# A nanobody against a gammaproteobacterial nucleotidyltransferase family protein

A glutamate stands out from a helix otherwise rich in small and hydrophobic residues, beside a short stretch of strand. This is the patch our nanobody faces on its target, a nucleotidyltransferase family protein from Gammaproteobacteria. Every structure and binding verdict here comes from computation, not measurement.

Target: MSTKPVIGLLLAAGLSSRYRAVSGRHKLLEAVPDGLPGAGTPLALCAARSLRAGTDAVLAIVRPEDEPLAGLLAASGCEVLGFASPGLGASLAFGVRARPEAGGWLVLPADLPFVRPSTVQAVRAALAVSPCAAPAYRNQRGHPVGFGARHYAALAALDGDRGARDLLETRGWQRIGVDDPGCVADIDVPADLEACLRPR

Starting nanobody: EVQLVESGGGVVQPGGSLRLSCAASGSLSRFSFTAWYRQAPGKQRELVALIARDGYIYSADSVKGRFTISRVNAKDTVYLQMNSLRPEDTALYYCYMSRFGGYRFVHYWGQGTLVTVSS

Backbone model:
Amino acid sequence: MSTKPVIGLLLAAGLSSRYRAVSGRHKLLEAVPDGLPGAGTPLALCAARSLRAGTDAVLAIVRPEDEPLAGLLAASGCEVLGFASPGLGASLAFGVRARPEAGGWLVLPADLPFVRPSTVQAVRAALAVSPCAAPAYRNQRGHPVGFGARHYAALAALDGDRGARDLLETRGWQRIGVDDPGCVADIDVPADLEACLRPR
Amino acid sequence: EVQLVESGGGVVQPGGSLRLSCAASGSLSRFSFTAWYRQAPGKQRELVALIARDGYIYSADSVKGRFTISRVNAKDTVYLQMNSLRPEDTALYYCYMSRFGGYRFVHYWGQGTLVTVSS
Repeated sequence: MSTKPVIGLLLAAGLSSRYRAVSGRHKLLEAVPDGLPGAGTPLALCAARSLRAGTDAVLAIVRPEDEPLAGLLAASGCEVLGFASPGLGASLAFGVRARPEAGGWLVLPADLPFVRPSTVQAVRAALAVSPCAAPAYRNQRGHPVGFGARHYAALAALDGDRGARDLLETRGWQRIGVDDPGCVADIDVPADLEACLRPR
Repeated sequence: EVQLVESGGGVVQPGGSLRLSCAASGSLSRFSFTAWYRQAPGKQRELVALIARDGYIYSADSVKGRFTISRVNAKDTVYLQMNSLRPEDTALYYCYMSRFGGYRFVHYWGQGTLVTVSS
């Protein structure tokens, strides 16, 4: 575990259908609005940078036709793989199979641009003593979710739209309490960015 | 085999302008995205600006408002217009292009063109 790389898996192959329906724009290429951390930076870059802060390399899963997103993530230093993904579970399995030699994987959907680097680092550190870990903000499980290498077979077998939820519920996970609302703040529509400007 | 040929580098005074060109040996339309990178002495290579086939543009914060990337498919050429040049822009500038090759993106690099902004 300690000598093998821990790979960040950035899941960016979603269609962003709800965001496009409201705005007509690609969610992950949107710039962070003024008043939030990373103002002016595309959402996908924020997520990629945070994930890189606690991993040895980032592997980004992007739809092959999403050329601007692929270019942006490659330019940020990610290894980019194209996958016409049917869902999050399939994207995760594809990424795990691309790096079977990893000591573990930290999995972050790209629509969580505000996860703090310190949260990513805390999840990475927890893998030294637990085969599965995730952050929690006010009793809500957040991202990234970390998996040790022993979970390879279960992760590689995921398909469709189902993520790793059943695996976490069946196998258990180390809870890491964090004061990081960004670990649960996924962006699905433009209003979600507005909500981040007005924390309650 | 794809070859990228940069031109337009040189020595310029602070506040001046240069236009870099990158000609591809073949149709530019086959590349998913193109970019300019730069590497100053003793520093890591960094992205300056990127333009995707559909026209999406990203520029680094350090050059926003001063540098403009453009892509002219009819000429199979990518340009970087560099205005309001500063000494810290001194670097070797590399043309970069990429295309999808099945499941990985294939990357092509030029040899670089030197830009020196004398103080």

Numbering runs sequentially along each chain, not by an antibody scheme. That glutamate is the target's E67. Every replacement is in the binder, and each variant is compared with the working design, the best so far.

## The helix face and the CDR3 loop

Q: In CDR1, S32 touches and hydrogen-bonds to target E67. What happens to predicted affinity with S32L?

A: It falls steeply, and no reliable complex emerges. Leucine has no hydroxyl to offer the carboxylate, and its bulk may crowd the site.

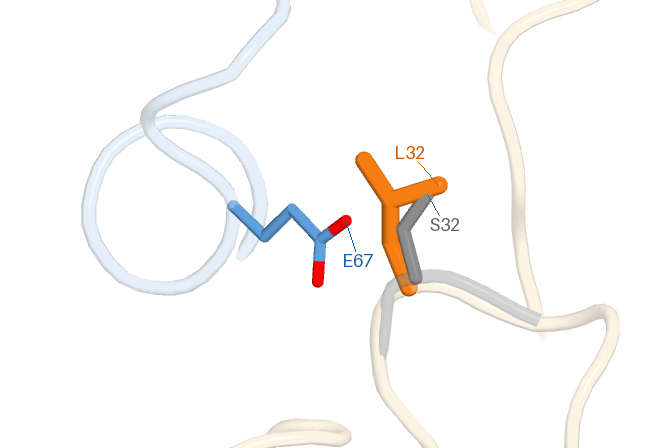
S32L near target E67, with the old side chain gray, the new one orange and target residues blue, as in all close-ups. The close-ups each come from a single predicted structure, whose polar contacts are dashed; some don't hold up in repeat predictions, and the text doesn't count them.

Q: R99 in CDR3 makes no lasting contact with the target. Is a gain, a loss or no change predicted from R99E?

A: A gain, and this becomes the working design. E99 makes no lasting contact either, so contacts do not explain the result.

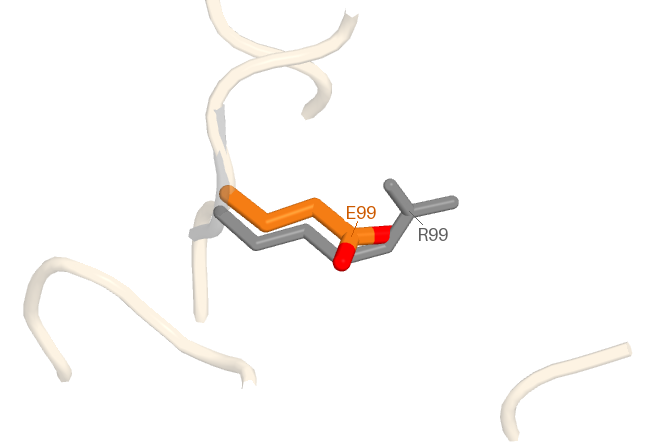
R99E, with no target residue near enough to draw.

Q: F33 in CDR1 lies against the target helix at A70, G71 and A74. Up, down or flat: where does F33N send predicted binding?

A: Far down. N33 hydrogen-bonds to the backbone of target E67, but the ring's packing is gone, as is the bond from binder S32. Glycine and alanines leave a shallow surface that probably suits a broad ring better than a small amide.

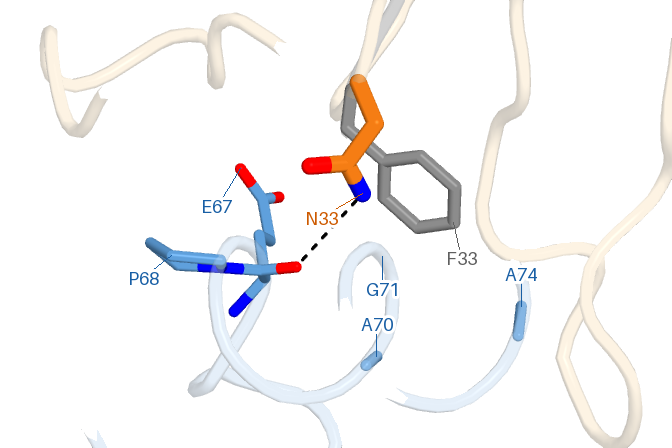
F33N with target E67, P68, A70, G71 and A74.

Q: Besides F33 on the helix, CDR3 sets F100 against target P64 and G82, and F105 against A70 and V80. True or false: F33L+F100Y+F105M is expected to cost binding?

A: True, some predicted binding is lost. Y100 adds target A70 and V80, and M105 adds A74 and a backbone hydrogen bond with V80. However, L33 reaches only G71, and binder S32 loses its hydrogen bond. Thinner helix coverage may outweigh the additions, though no replacement is isolated here.

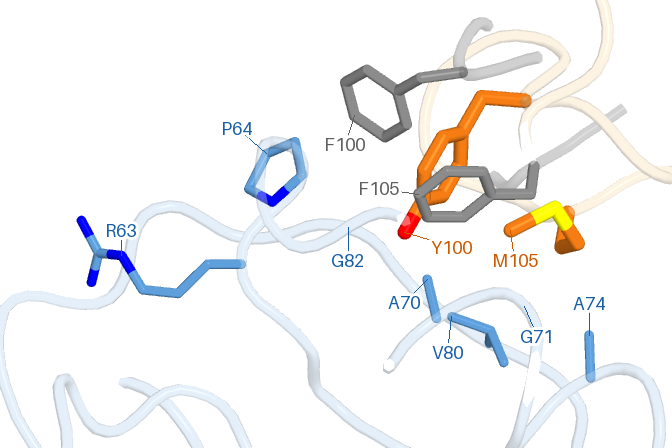
F100Y and F105M with target P64, A70, A74, V80 and G82.

Q: F100 still rests on target P64 and G82. How would you characterise the predicted outcome of F100N?

A: Severely impaired binding, with no trustworthy placement on the target. A polar amide is probably a poor partner for the proline ring.

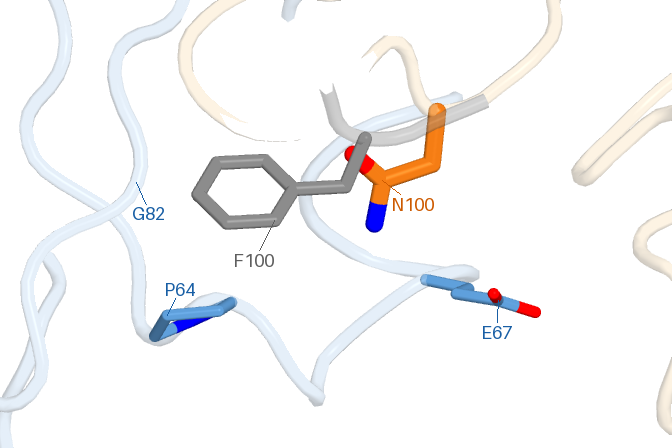
F100N with target P64, E67 and G82.

## Around the glutamate and the strand

Q: R53 in CDR2 leans on target E67 and forms a salt bridge with it. What happens to modelled affinity when R53L is introduced?

A: It drops sharply, and the binder finds no convincing position. Leucine cannot pair with the negative charge, which likely removes an anchor.

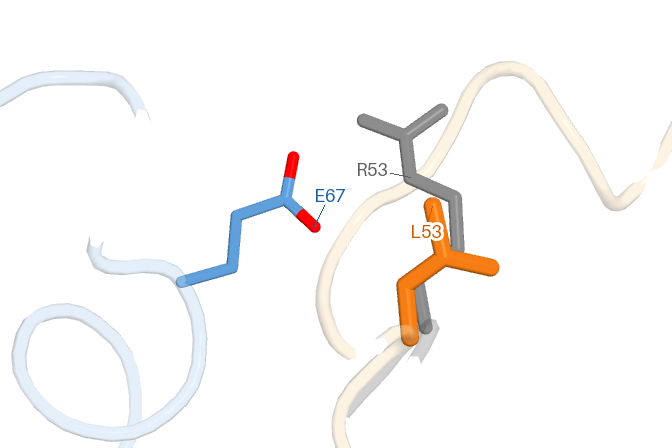
R53L near target E67, with the variant laid onto the earlier design's pose.

Q: F105 touches target A70 and strand residue V80. Gain, loss or no change from F105I?

A: A predicted gain, which we carry forward. I105 keeps only V80, while binder F100 spreads onto A70 and V80, perhaps using room the smaller side chain frees. Binder S32 loses its hydrogen bond, so that bond appears dispensable.

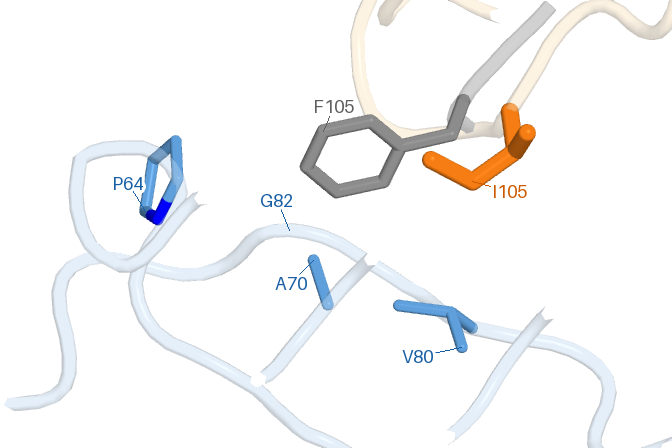
F105I with target P64, A70, V80 and G82.

Q: S32 still touches target E67, and Y56 in CDR2 covers L29 and P68. R104 in CDR3 forms a salt bridge with target E79 and lies along L81. Does S32I+Y56K+R104G move expected binding up, down or leave it flat?

A: Down, by a lot, with no dependable complex. A small polar residue, a ring and a charge pair vanish together, so we cannot apportion the loss.

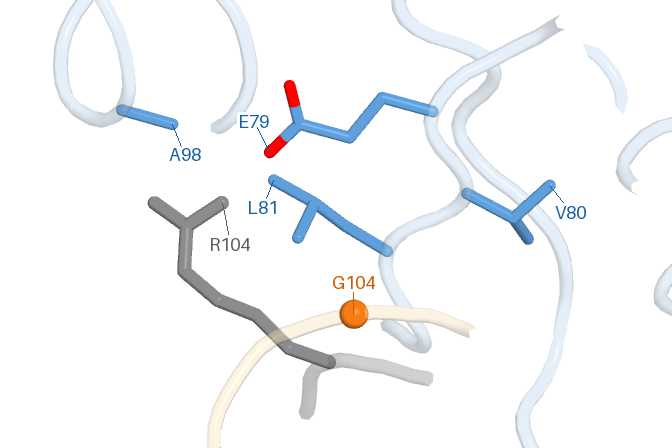
R104G with target E79, V80, L81 and A98.

Q: F33 covers target A70, G71 and A74, D54 in CDR2 grazes P68, and F100 spans P64, A70, V80 and G82. True or false: F33L+D54K+F100L would cost predicted binding?

A: True, and heavily. No credible binding arrangement remains. Shrinking both rings may leave too little hydrophobic contact, although the charge reversal could also contribute.

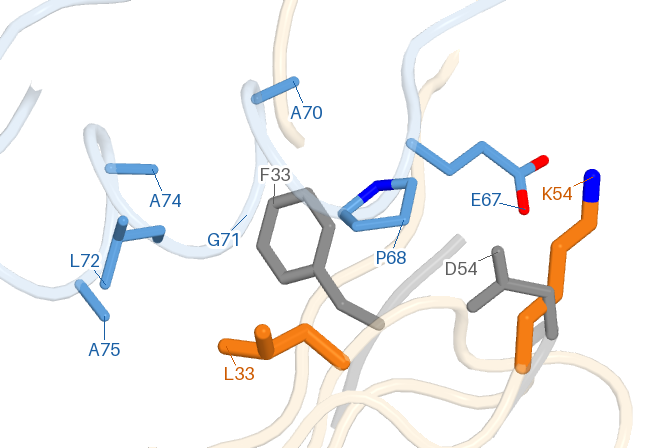
F33L and D54K with target E67, P68, A70, G71, L72, A74 and A75.

## The aromatic side chains and their neighbours

Q: In CDR2, Y56 meets target L29 and P68, and Y58 meets P42 and L72. R104 holds target E79 and L81. What outcome is predicted for Y56W+Y58L+R104N?

A: Greatly impaired binding. W56 keeps the same partners, but L58 only brushes its own, and N104 merely skims V80 and L81, without the salt bridge. Binder F33 trades A70 and A74 for P68 and L72, binder L50 gains L72, and framework L47 leaves A75. The shortened side chains may let the whole binder slip.

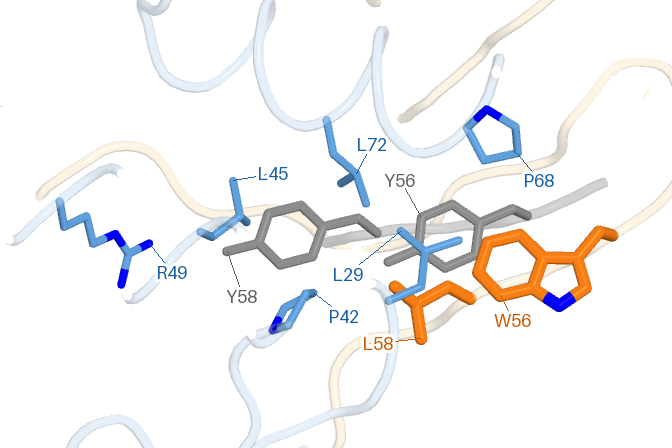
Y56W and Y58L with target L29, P42, L45, R49, P68 and L72.

Q: F100 reaches target P64, A70, V80 and G82. What happens to computed affinity with F100L alone?

A: It plunges, and the model cannot place the binder with confidence. With isoleucine at binder position 105, the ring may be filling space that leucine cannot.

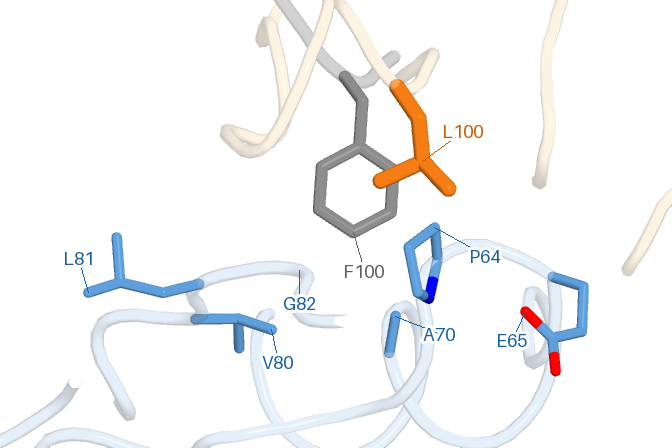
F100L with target P64, E65, A70, V80, L81 and G82.

Q: R53 pairs with target E67. Should we expect a gain, a loss or no change from R53S?

A: A large predicted loss. S53 hydrogen-bonds to E67, while binder F33 loses A74 and binder F100 loses V80. A short, neutral hydroxyl seems a poor substitute for arginine's reach and charge.

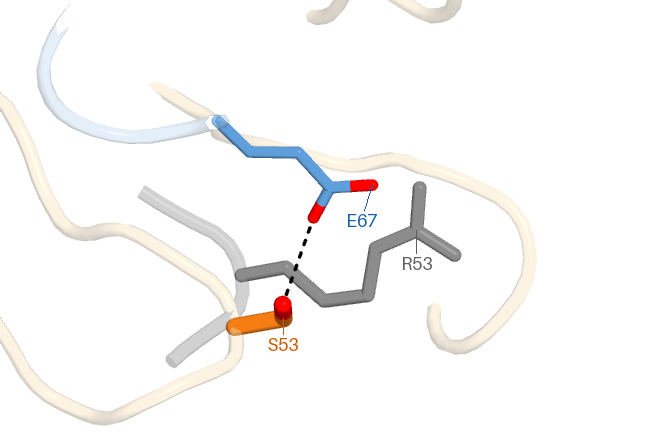
R53S with target E67.

Q: T34 in CDR1 has no stable target contact, A52 in CDR2 touches target P68, and I105 touches V80. Up, down or flat for predicted binding with T34S+A52V+I105Y?

A: Up, and all three enter the working design. S34 stays out of contact, V52 adds target E67, and Y105 adds A70, while binder F100 withdraws from A70 and V80. Binder S32 regains its hydrogen bond, and binder L50 reaches target L72. Snugger helix packing is plausible, but no single replacement can take the credit.

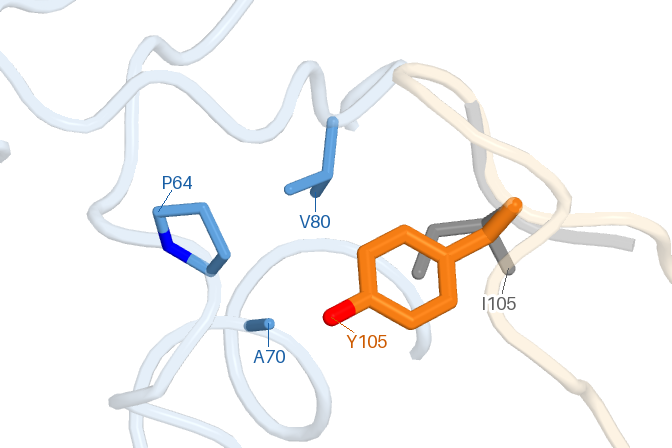
I105Y with target P64, A70 and V80.

## The helix and the proline before it

Q: V52 touches target E67 and P68, R53 pairs with E67, and Y56 covers L29 and P68. True or false: V52I+R53K+Y56N would weaken modelled binding?

A: True, drastically, and no well-defined complex forms. Lysine keeps the charge, so charge alone does not rescue this combination. Its different geometry, the bulkier isoleucine or the missing ring could each matter.

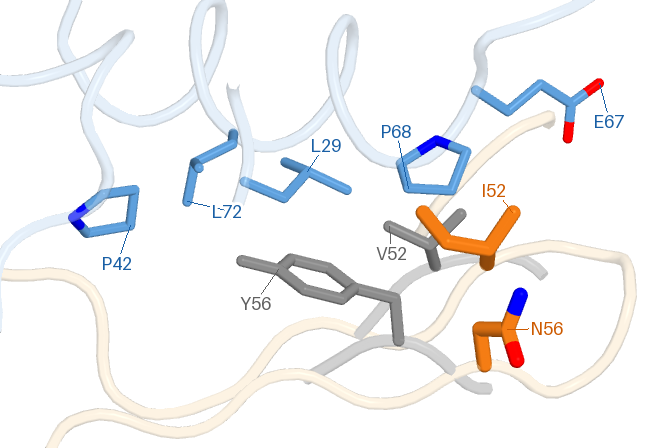
V52I and Y56N with target L29, P42, E67, P68 and L72.

Q: F33 still covers target A70, G71 and A74. How would you describe the expected outcome of F33L by itself?

A: Badly impaired binding, with the binder's position left uncertain. Hydrophobicity alone seems insufficient, and the ring's flat breadth probably matters.

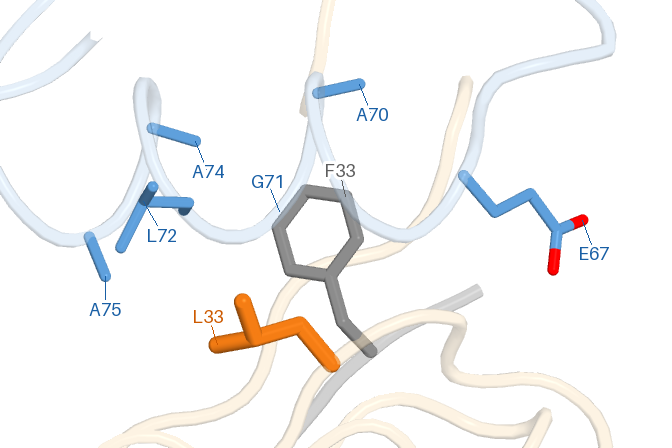
F33L with target E67, A70, G71, L72, A74 and A75.

Q: F100 now contacts only target P64 and G82. What happens to predicted affinity when F100L enters this working design?

A: It rises, and we keep the replacement. L100 touches just P64, and binder R104 gains a hydrogen bond to the backbone of target A98. The same replacement fares very badly before T34S+A52V+I105Y. With Y105 covering A70 and V80, a ring at 100 may no longer be needed, though that link is not isolated.

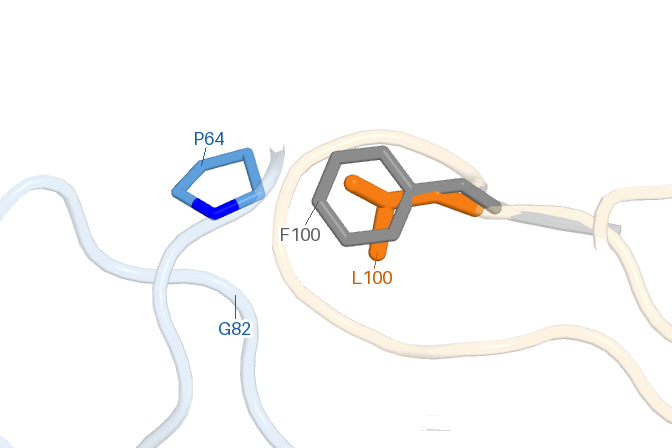
F100L with target P64 and G82.

## The whole interface

This last variant is the best overall. It differs from the start by T34S+A52V+R99E+F100L+F105Y and is predicted to bind far better, with a confidently modelled interface.

Final nanobody: EVQLVESGGGVVQPGGSLRLSCAASGSLSRFSFSAWYRQAPGKQRELVALIVRDGYIYSADSVKGRFTISRVNAKDTVYLQMNSLRPEDTALYYCYMSELGGYRYVHYWGQGTLVTVSS

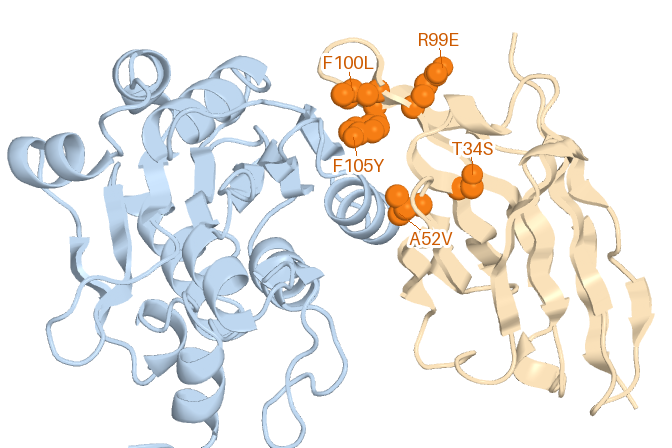
The final complex, target pale blue and binder pale orange, with side chains that differ from the start as orange spheres.

Along the target helix, the predictions favor phenylalanine at binder position 33 over A70, G71 and A74, and arginine at 53 paired with E67. A small polar serine at 32 suits that glutamate better than a bulky hydrophobe. Binder V52, Y56 and Y58 extend the packing across target P68, L29, P42 and L72, although their replacements are only tested in groups.

At the target strand, the favored design keeps the backbone hydrogen bond from binder Y103 to G82 and the salt bridge from binder R104 to E79. Binder positions 100 and 105 are best chosen together, with a hydrophobic side chain on target P64 and a ring at one of them covering A70 and V80. Glutamate is preferred to arginine at 99, for reasons the contacts do not reveal.

The predictions argue against shrinking F33, neutralising R53, putting asparagine at 100, or assuming that a replacement behaves alike in every background.